Substitutions in a nanobody designed against a Bacillaceae tetratricopeptide repeat protein

The starting design is a 119-residue nanobody (VHH) modelled across several helices and an adjoining loop region of its target, a tetratricopeptide repeat protein from Bacillaceae. All structures and binding effects described here are computed rather than measured.

Target sequence: MGLFDFLFKSNKPKTVKKETRQISTLDINQTLLLAEENKYVNDDLAKQLYAHAYEITQNNIIDRHFLYNQLIDYYYGLRDKEEDALTICKKFCIESIAHTSNFLKEDEKQHNRLYKDSREKRDYIAPRIPAFQRLAIIYENENEFDKAVEVCQKALDLNLKDGT

Starting binder sequence: QVQLVESGGGLVQAGGSLRLSCTASGRTLFIYDMAWFRQAPGKEREFLATVRWDSGATYYMDSVKGRFTISRDKGKNTVYLQMDSLKPEDTAVYYCTAKLYFLGGKPYWGQGTQVTVSS

Structure prediction before any mutation:
């Protein structure tokens, strides 16, 4: 491993600038397709793509919820590889849980607009909200049992069903 | 960016059965729901059934409940509508839809497939 090999590796800043400029022009769909291709392969790029997705979904209640699902899954997948990953995963679980009431209201509105005859009254079936289960599991593995119970109680208070 | 192709339509006698398929292609990573609608001549397009893509949970309008079954195959990006005990009033163009998250929330529509039920 020669000195010239070390010097070539120090050129990473130029590559990062190029990718960041390209990233800023992507829409949410393009961003997440690229993140999917790069997660667990080029995690530096994947994280930049997820950061961009987070910025551009601020005002979309539905997309924000599904982005939380992607972030939770991604950082949980890094838990044995990166020291901070589990802490970051927990943060996104907490944010997703705080977002859930707004998400469910908007999702029900959209469901009724698309799929319900106005002459029929039928119950809305909420989708899965993986943040609750993920956070409860993390707290149980950390022996934070009071916090795990609190998370489960929040899910019950929202009358959530895990698709059963 | 998503294409939906329906198939399986045709002519069938009353009391018969027909199975519709709809395959999604293109940027299909983010399917939230797929659904079936129909439109008879001179009538508004009517929702029939939907399936949640991740869980498989289903929802049906009362007019088809018990006669029609929606299902999906995630590996093939395909939704099905099994139609049993068909009646002449089921005659319509049947449309597949897909709602994807991260694509603005509007559903994508197929071009439709004709179903004709003779008496």
């Amino acid at each position: 491993m020669g000195l010239f090999d070390f010097l070539f590796k120090s050129n990473k800043p130029k590559t990062v600038k190029k990718e960041t400029r390209q990233i800023s022009t992507l829409d949410i769909n393009q961003t997440l397709l690229l993140a999917e291709e790069n997660k667990y392969v080029n995690d530096d790029l994947a994280k930049q793509l997820y950061a961009h997705a987070y910025e551009i979904t601020q005002n979309n209640i539905i997309d924000r919820h599904f982005l939380y699902n992607q972030l939770i899954d991604y950082y949980y997948g890094l838990r044995d590889k990166e020291e901070d990953a589990l802490t970051i995963c927990k943060k996104f679980c907490i944010e997703s849980i705080a977002h859930t009431s707004n998400f469910l209201k908007e999702d029900e509105k959209q469901h009724n607009r698309l799929y319900k005859d106005s002459r029929e009254k039928r119950d809305y079936i909420a989708p899965r909200i993986p943040a609750f289960q993920r956070l409860a599991i993390i707290y149980e593995n950390e022996n934070e049992f009071d916090k795990a119970v609190e998370v489960c109680q929040k899910a019950l208070d929202l009358n959530l069903k895990d698709g059963t | 960016q998503v294409q939906l192709v329906e198939s399986g339509g045709g002519l069938v006698q009353a009391g018969g059965s027909l199975r519709l398929s709809c395959t999604a292609s293109g940027r299909t990573l983010f399917i939230y729901d797929m659904a079936w609608f129909r439109q008879a001549p001179g009538k508004e397009r009517e929702f029939l059934a939907t399936v949640r893509w991740d869980s498989g949970a289903t929802y049906y309008m009362d007019s088809v409940k018990g006669r029609f079954t929606i299902s999906r195959d995630k590996g093939k990006n395909t939704v099905y509508l099994q139609m049993d005990s068909l009646k002449p009033e089921d005659t319509a163009v049947y449309y597949c839809t897909a709602k994807l998250y991260f694509l603005g929330g509007k559903p994508y529509w197929g071009q439709g497939t004709q179903v004709t039920v003779s008496s």

Numbering is sequential along each chain and follows no antibody scheme. On the helices, binder F30 lies against target L32 and L33, binder Y101 against target F66, and binder F102 among target I28, L32, D63 and F66. Target D107 takes a hydrogen bond from binder Y32 and a salt bridge from binder R52. Binder K99 hydrogen-bonds to target Q110, and binder P107 rests on target L114. In the loop region, target Y115 is surrounded by binder D33, A35, F37, F47 and T50.

(1) D33L, in CDR1, is evaluated for its effect on binding, and the prediction is strongly unfavorable. Binder D33 sits against target Y115, whereas the leucine mutant cannot be placed on the target with confidence. Leucine is similar in size but has no charge or hydrogen-bonding group, which suggests that this site needs the polar chemistry of aspartate. The starting design remains the running best.

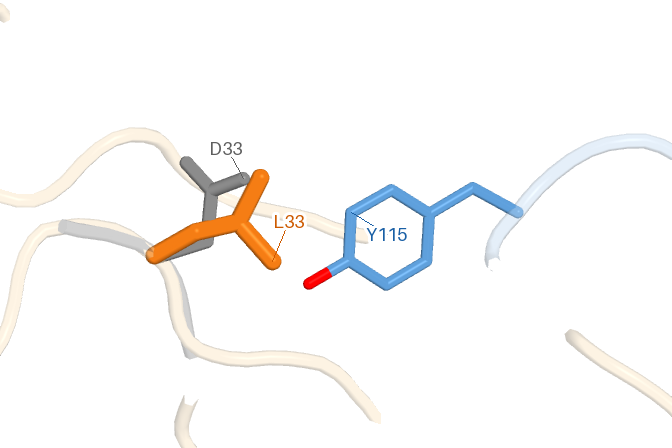
D33L overlaid on the earlier design's pose near target Y115, with the old side chain gray, the new one orange and the target blue. These views use one predicted model apiece and draw its polar contacts as dashes; the text counts only contacts that most of the models share.

(2) D33N, K99Q and Y101I together are predicted to destabilize the complex severely. The original residues, in CDR1 and CDR3, meet target Y115, Q110 and F66, respectively; the mutant has no reliable placement. Two charges and an aromatic ring disappear at once, so the loss cannot be assigned to one edit. None is kept.

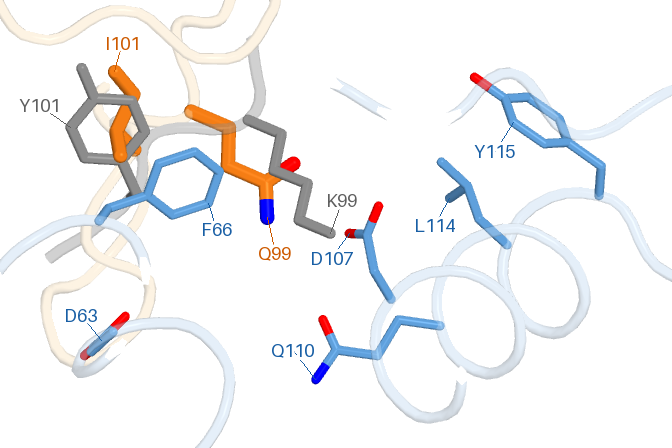
Y101I and K99Q, shown with target F66, D107, Q110 and nearby residues.

(3) Under Y32H, in CDR1, predicted affinity moves sharply downward. Binder Y32 lies against target D107 and hydrogen-bonds to it, while histidine leaves no dependable binding arrangement to inspect. Its smaller, more polar ring may be a poor match for the neighboring nonpolar side chains of the target. Tyrosine stays.

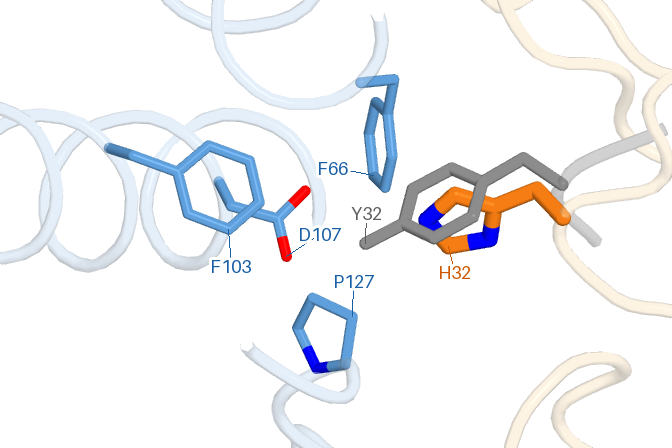
Y32H, shown with target F66, F103, D107 and P127.

(4) For the CDR3 edits K99R, Y101P and K106P, predicted affinity is classed as improved. Binder R99 preserves the hydrogen bond that lysine makes to target Q110, and adds a salt bridge with target D107 and contact with target L114. Binder P101 takes over the contact with target F66, and position 106 has no lasting partner before or after. Binder F30 loses target L32. Arginine's broad guanidinium group, able to engage two polar partners, is a plausible source of the gain, but the prolines may also stiffen the loop, and no edit is isolated. All three enter the running best.

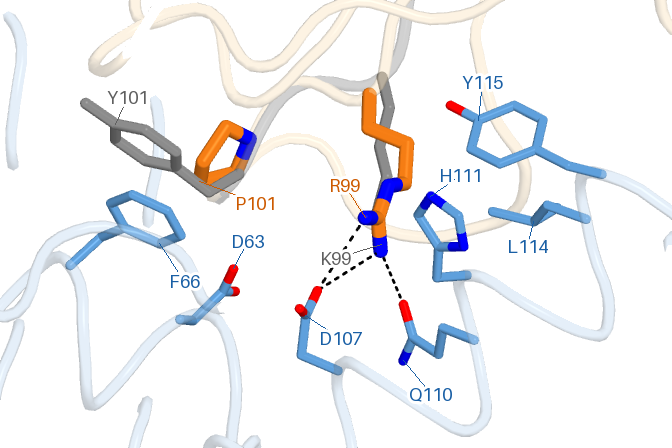
K99R and Y101P, shown with target F66, D107, Q110, L114 and nearby residues.

(5) For the binder carrying Y32V, modelled association is about on par with the running best. Binder Y32 now contacts target F66, D107 and P127, and valine retains only the first, giving up the hydrogen bond to target D107. Elsewhere, binder D54 reaches target R128, and binder D62 loses a salt bridge with target R122. Since valine is tolerated and histidine is not, nonpolar character seems to matter more here than hydrogen bonding. The edit is not kept.

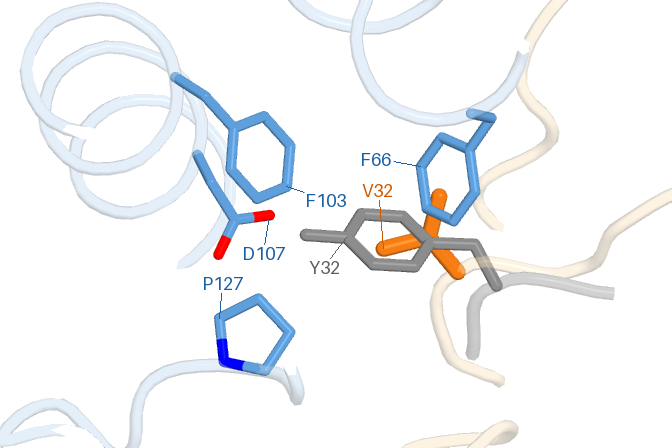
Y32V, shown with target F66, F103, D107 and P127.

(6) S55T, in CDR2, is assessed for its effect on binding, and the computed call is neutral. Serine has no persistent partner, while threonine, one methyl group larger, touches target R128. The added contact brings no evident benefit, and serine is retained.

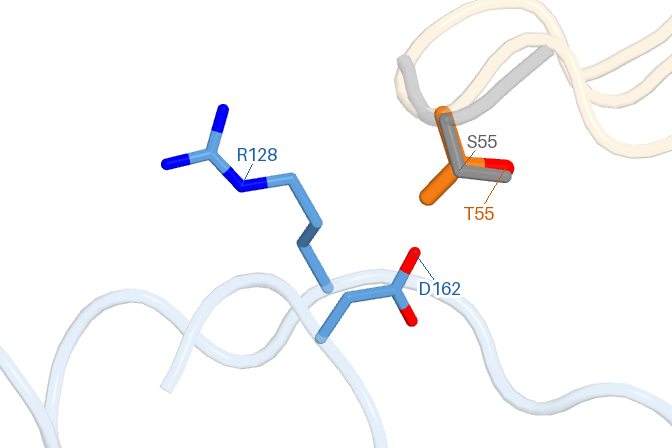
S55T, shown with target R128 and D162.

(7) P107L, in CDR3, is predicted to stabilize the complex. Both proline and leucine rest on target L114, and in the mutant the neighboring binder P106 does so too. The longer, more flexible leucine probably lets this end of the loop cover the nonpolar target side chain more fully. P107L is carried forward.

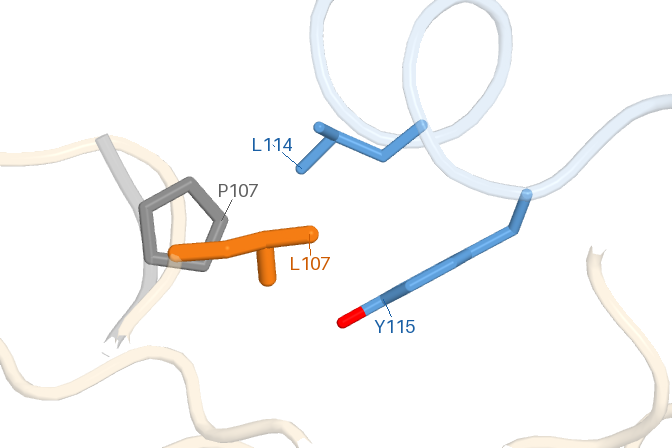
P107L, shown with target L114 and Y115.

(8) Under R52Y, in CDR2, expected affinity falls steeply. Tyrosine preserves arginine's hydrogen bond to the backbone of target I125 but cannot replace its salt bridge with target D107. The binder shifts: its R27 gains target D27 and N29, and its F30 trades target F66 for L32. Target Y115 loses a hydrogen bond with binder D33 and contact with binder A35. The positive charge at position 52 therefore appears to hold the wider interface in register. Arginine stays.

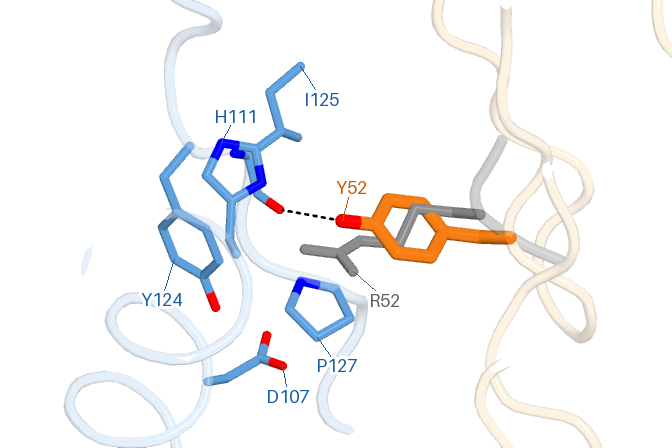
R52Y, shown with target D107, H111, Y124, I125 and P127.

(9) For L29K with L107P, predicted affinity is classed as compromised. In CDR1, binder L29 lies on target L32 and L33, and lysine leaves them for a salt bridge with target E36. Binder P107 still meets target L114, but binder P106 no longer does, and the contacts of binder F30 and Y32 also change. L107P undoes the edit of mutant 7 and could account for the decline, so the effect of lysine itself is unresolved. Neither edit is kept.

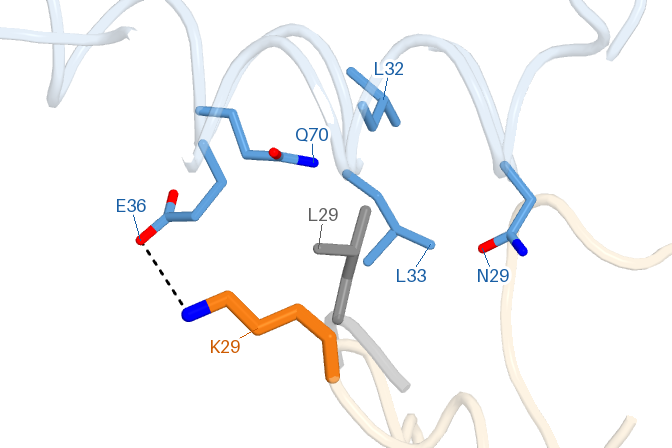
L29K, shown with target L32, L33, E36 and nearby residues.

(10) For the binder carrying L29A and R99P, modelled association is strongly disfavored relative to the running best. Alanine gives up leucine's contacts with target L32 and L33. Proline at 99 remains against target L114 but forfeits the salt bridge with target D107, which also loses its packing with binder Y32. Removing a charged partner of target D107 recalls mutant 8, although proline's backbone constraint and the shorter side chain at 29 may contribute as well. The running best is unchanged.

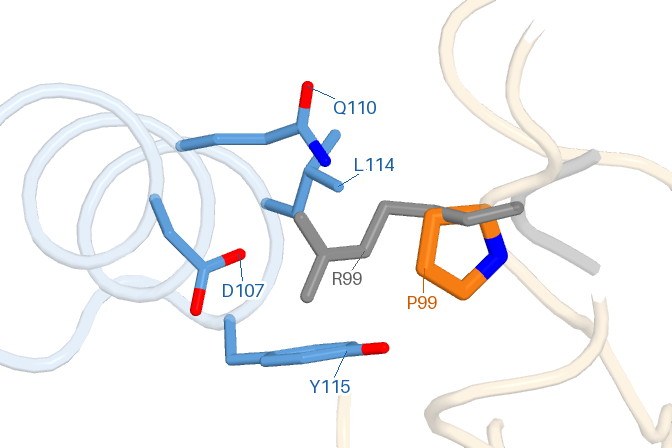
R99P, shown with target D107, Q110, L114 and Y115.

(11) Y59H, in CDR2, is evaluated for its effect on binding, and the prediction is neutral. Tyrosine leans on target H111, whereas histidine instead contacts target D117 and hydrogen-bonds to it. One interaction seems to be exchanged for another of similar worth, and the edit is not adopted.

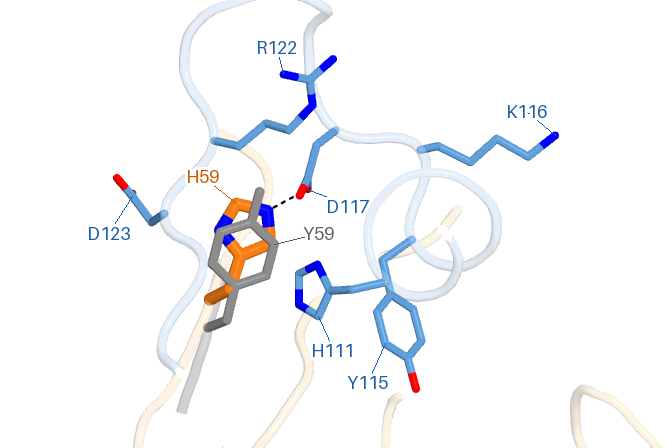
Y59H, shown with target H111, D117 and nearby loop residues.

(12) Y32F and Y59F together are predicted to stabilize the complex. Each removes a hydroxyl and preserves the ring. Binder F32 loses the hydrogen bond to target D107 but adds target I62 and F103 to its contacts with F66, D107 and P127. Binder F59 keeps target H111 and adds target D123, Y124 and I125. Binder D54 gains contact with target R128, including a hydrogen bond to its backbone, while binder F30 moves from target F66 to Q70 and binder M61 leaves target D117. Both rings may settle more closely without their hydroxyls, though their separate contributions are unknown. Both edits join the running best.

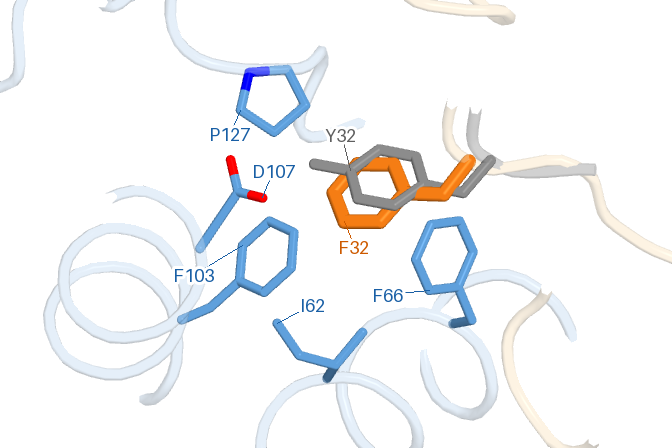
Y32F, shown with target I62, F66, F103, D107 and P127.

(13) Under A57M, in CDR2, computed affinity hardly moves. Alanine already touches target I125, and the longer methionine finds no further partner. Binder F59 and the backbone of binder Y60 pick up target R122, while binder D54 loses its hydrogen bond to target R128; these changes may offset each other. Alanine is retained.

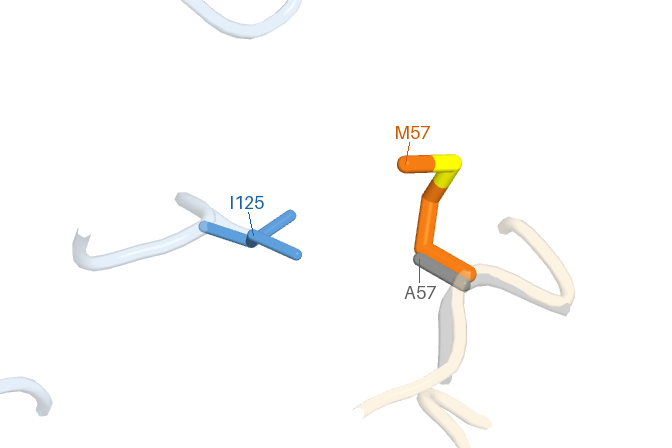
A57M, shown with target I125.

(14) For F32Y, D33N and F59Y, predicted affinity is classed as severely compromised. Binder Y32 regains the hydrogen bond to target D107 but loses target I62 and F103, and binder Y59 keeps only target D123. Where binder D33 sits against target Y115 and hydrogen-bonds to it, asparagine only grazes it. Reversing mutant 12 probably explains part of the drop. The neutral amide may also be a poorer partner for the target tyrosine than a carboxylate, in line with mutants 1 and 2, but D33N is not tested alone. None of the edits is kept.

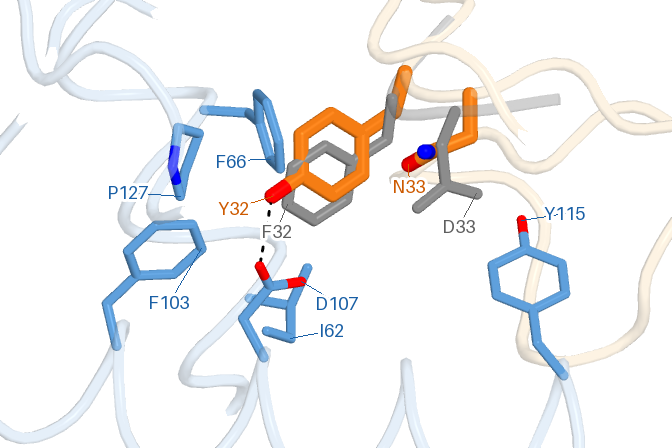
F32Y and D33N, shown with target I62, F66, F103, D107, Y115 and P127.

(15) For the binder carrying L29V and F59W, modelled association is roughly level with the running best. Binder L29 has no lasting contact in that design, whereas valine meets target L32 and L33. Tryptophan keeps phenylalanine's contacts with target H111 and I125, loses target Y124 and hydrogen-bonds to the backbone of target D123. There appears to be room for a larger ring, but the pair offers no net gain and is not adopted.

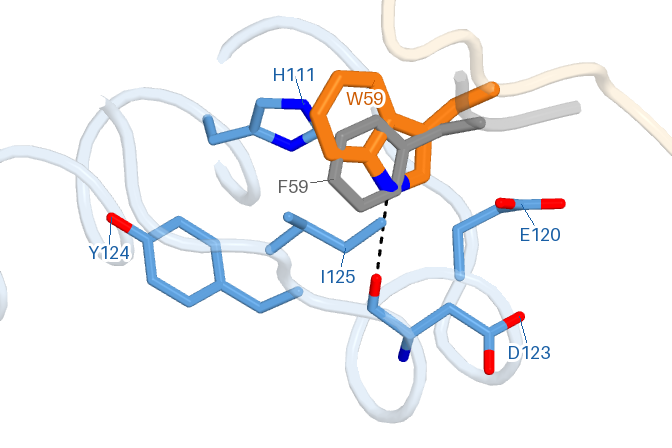
F59W, shown with target H111, E120, D123, Y124 and I125.

The best design overall is mutant 12, which carries Y32F, Y59F, K99R, Y101P, K106P and P107L. It is predicted to bind far better than the starting design, and its interface is modelled with confidence.

Final binder sequence: QVQLVESGGGLVQAGGSLRLSCTASGRTLFIFDMAWFRQAPGKEREFLATVRWDSGATFYMDSVKGRFTISRDKGKNTVYLQMDSLKPEDTAVYYCTARLPFLGGPLYWGQGTQVTVSS

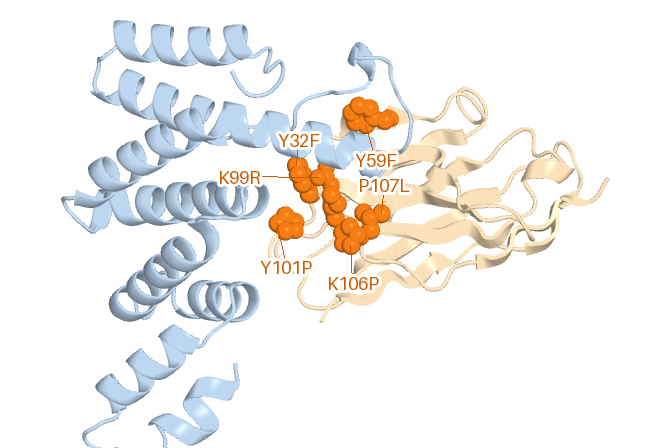
The whole final complex, with the target pale blue, the binder pale orange and the side chains that differ from the start as orange spheres.

Against this target, the predictions favor a few charged anchors surrounded by nonpolar packing. Target D107 is best served by arginines at binder positions 52 and 99, the latter also reaching target Q110. Target Y115 favors aspartate at binder 33, alongside binder A35, F37, F47 and T50, which are not varied. Leucine at binder 107, with P106 beside it, covers target L114. Phenylalanines at binder 32 and 59 are favored as a pair, the first among target I62, F66, F103 and P127, the second against target H111 and D123 to I125. Binder P101 and the unvaried F102 complete the packing around target F66.

The predictions argue against replacing binder D33 or R52, placing histidine at 32, or returning to proline at 107. Proline at 99 is also suspect, although it appears only together with L29A. Added bulk at binder 55 and 57 is tolerated without predicted benefit, so a new contact alone is not sufficient reason to keep an edit.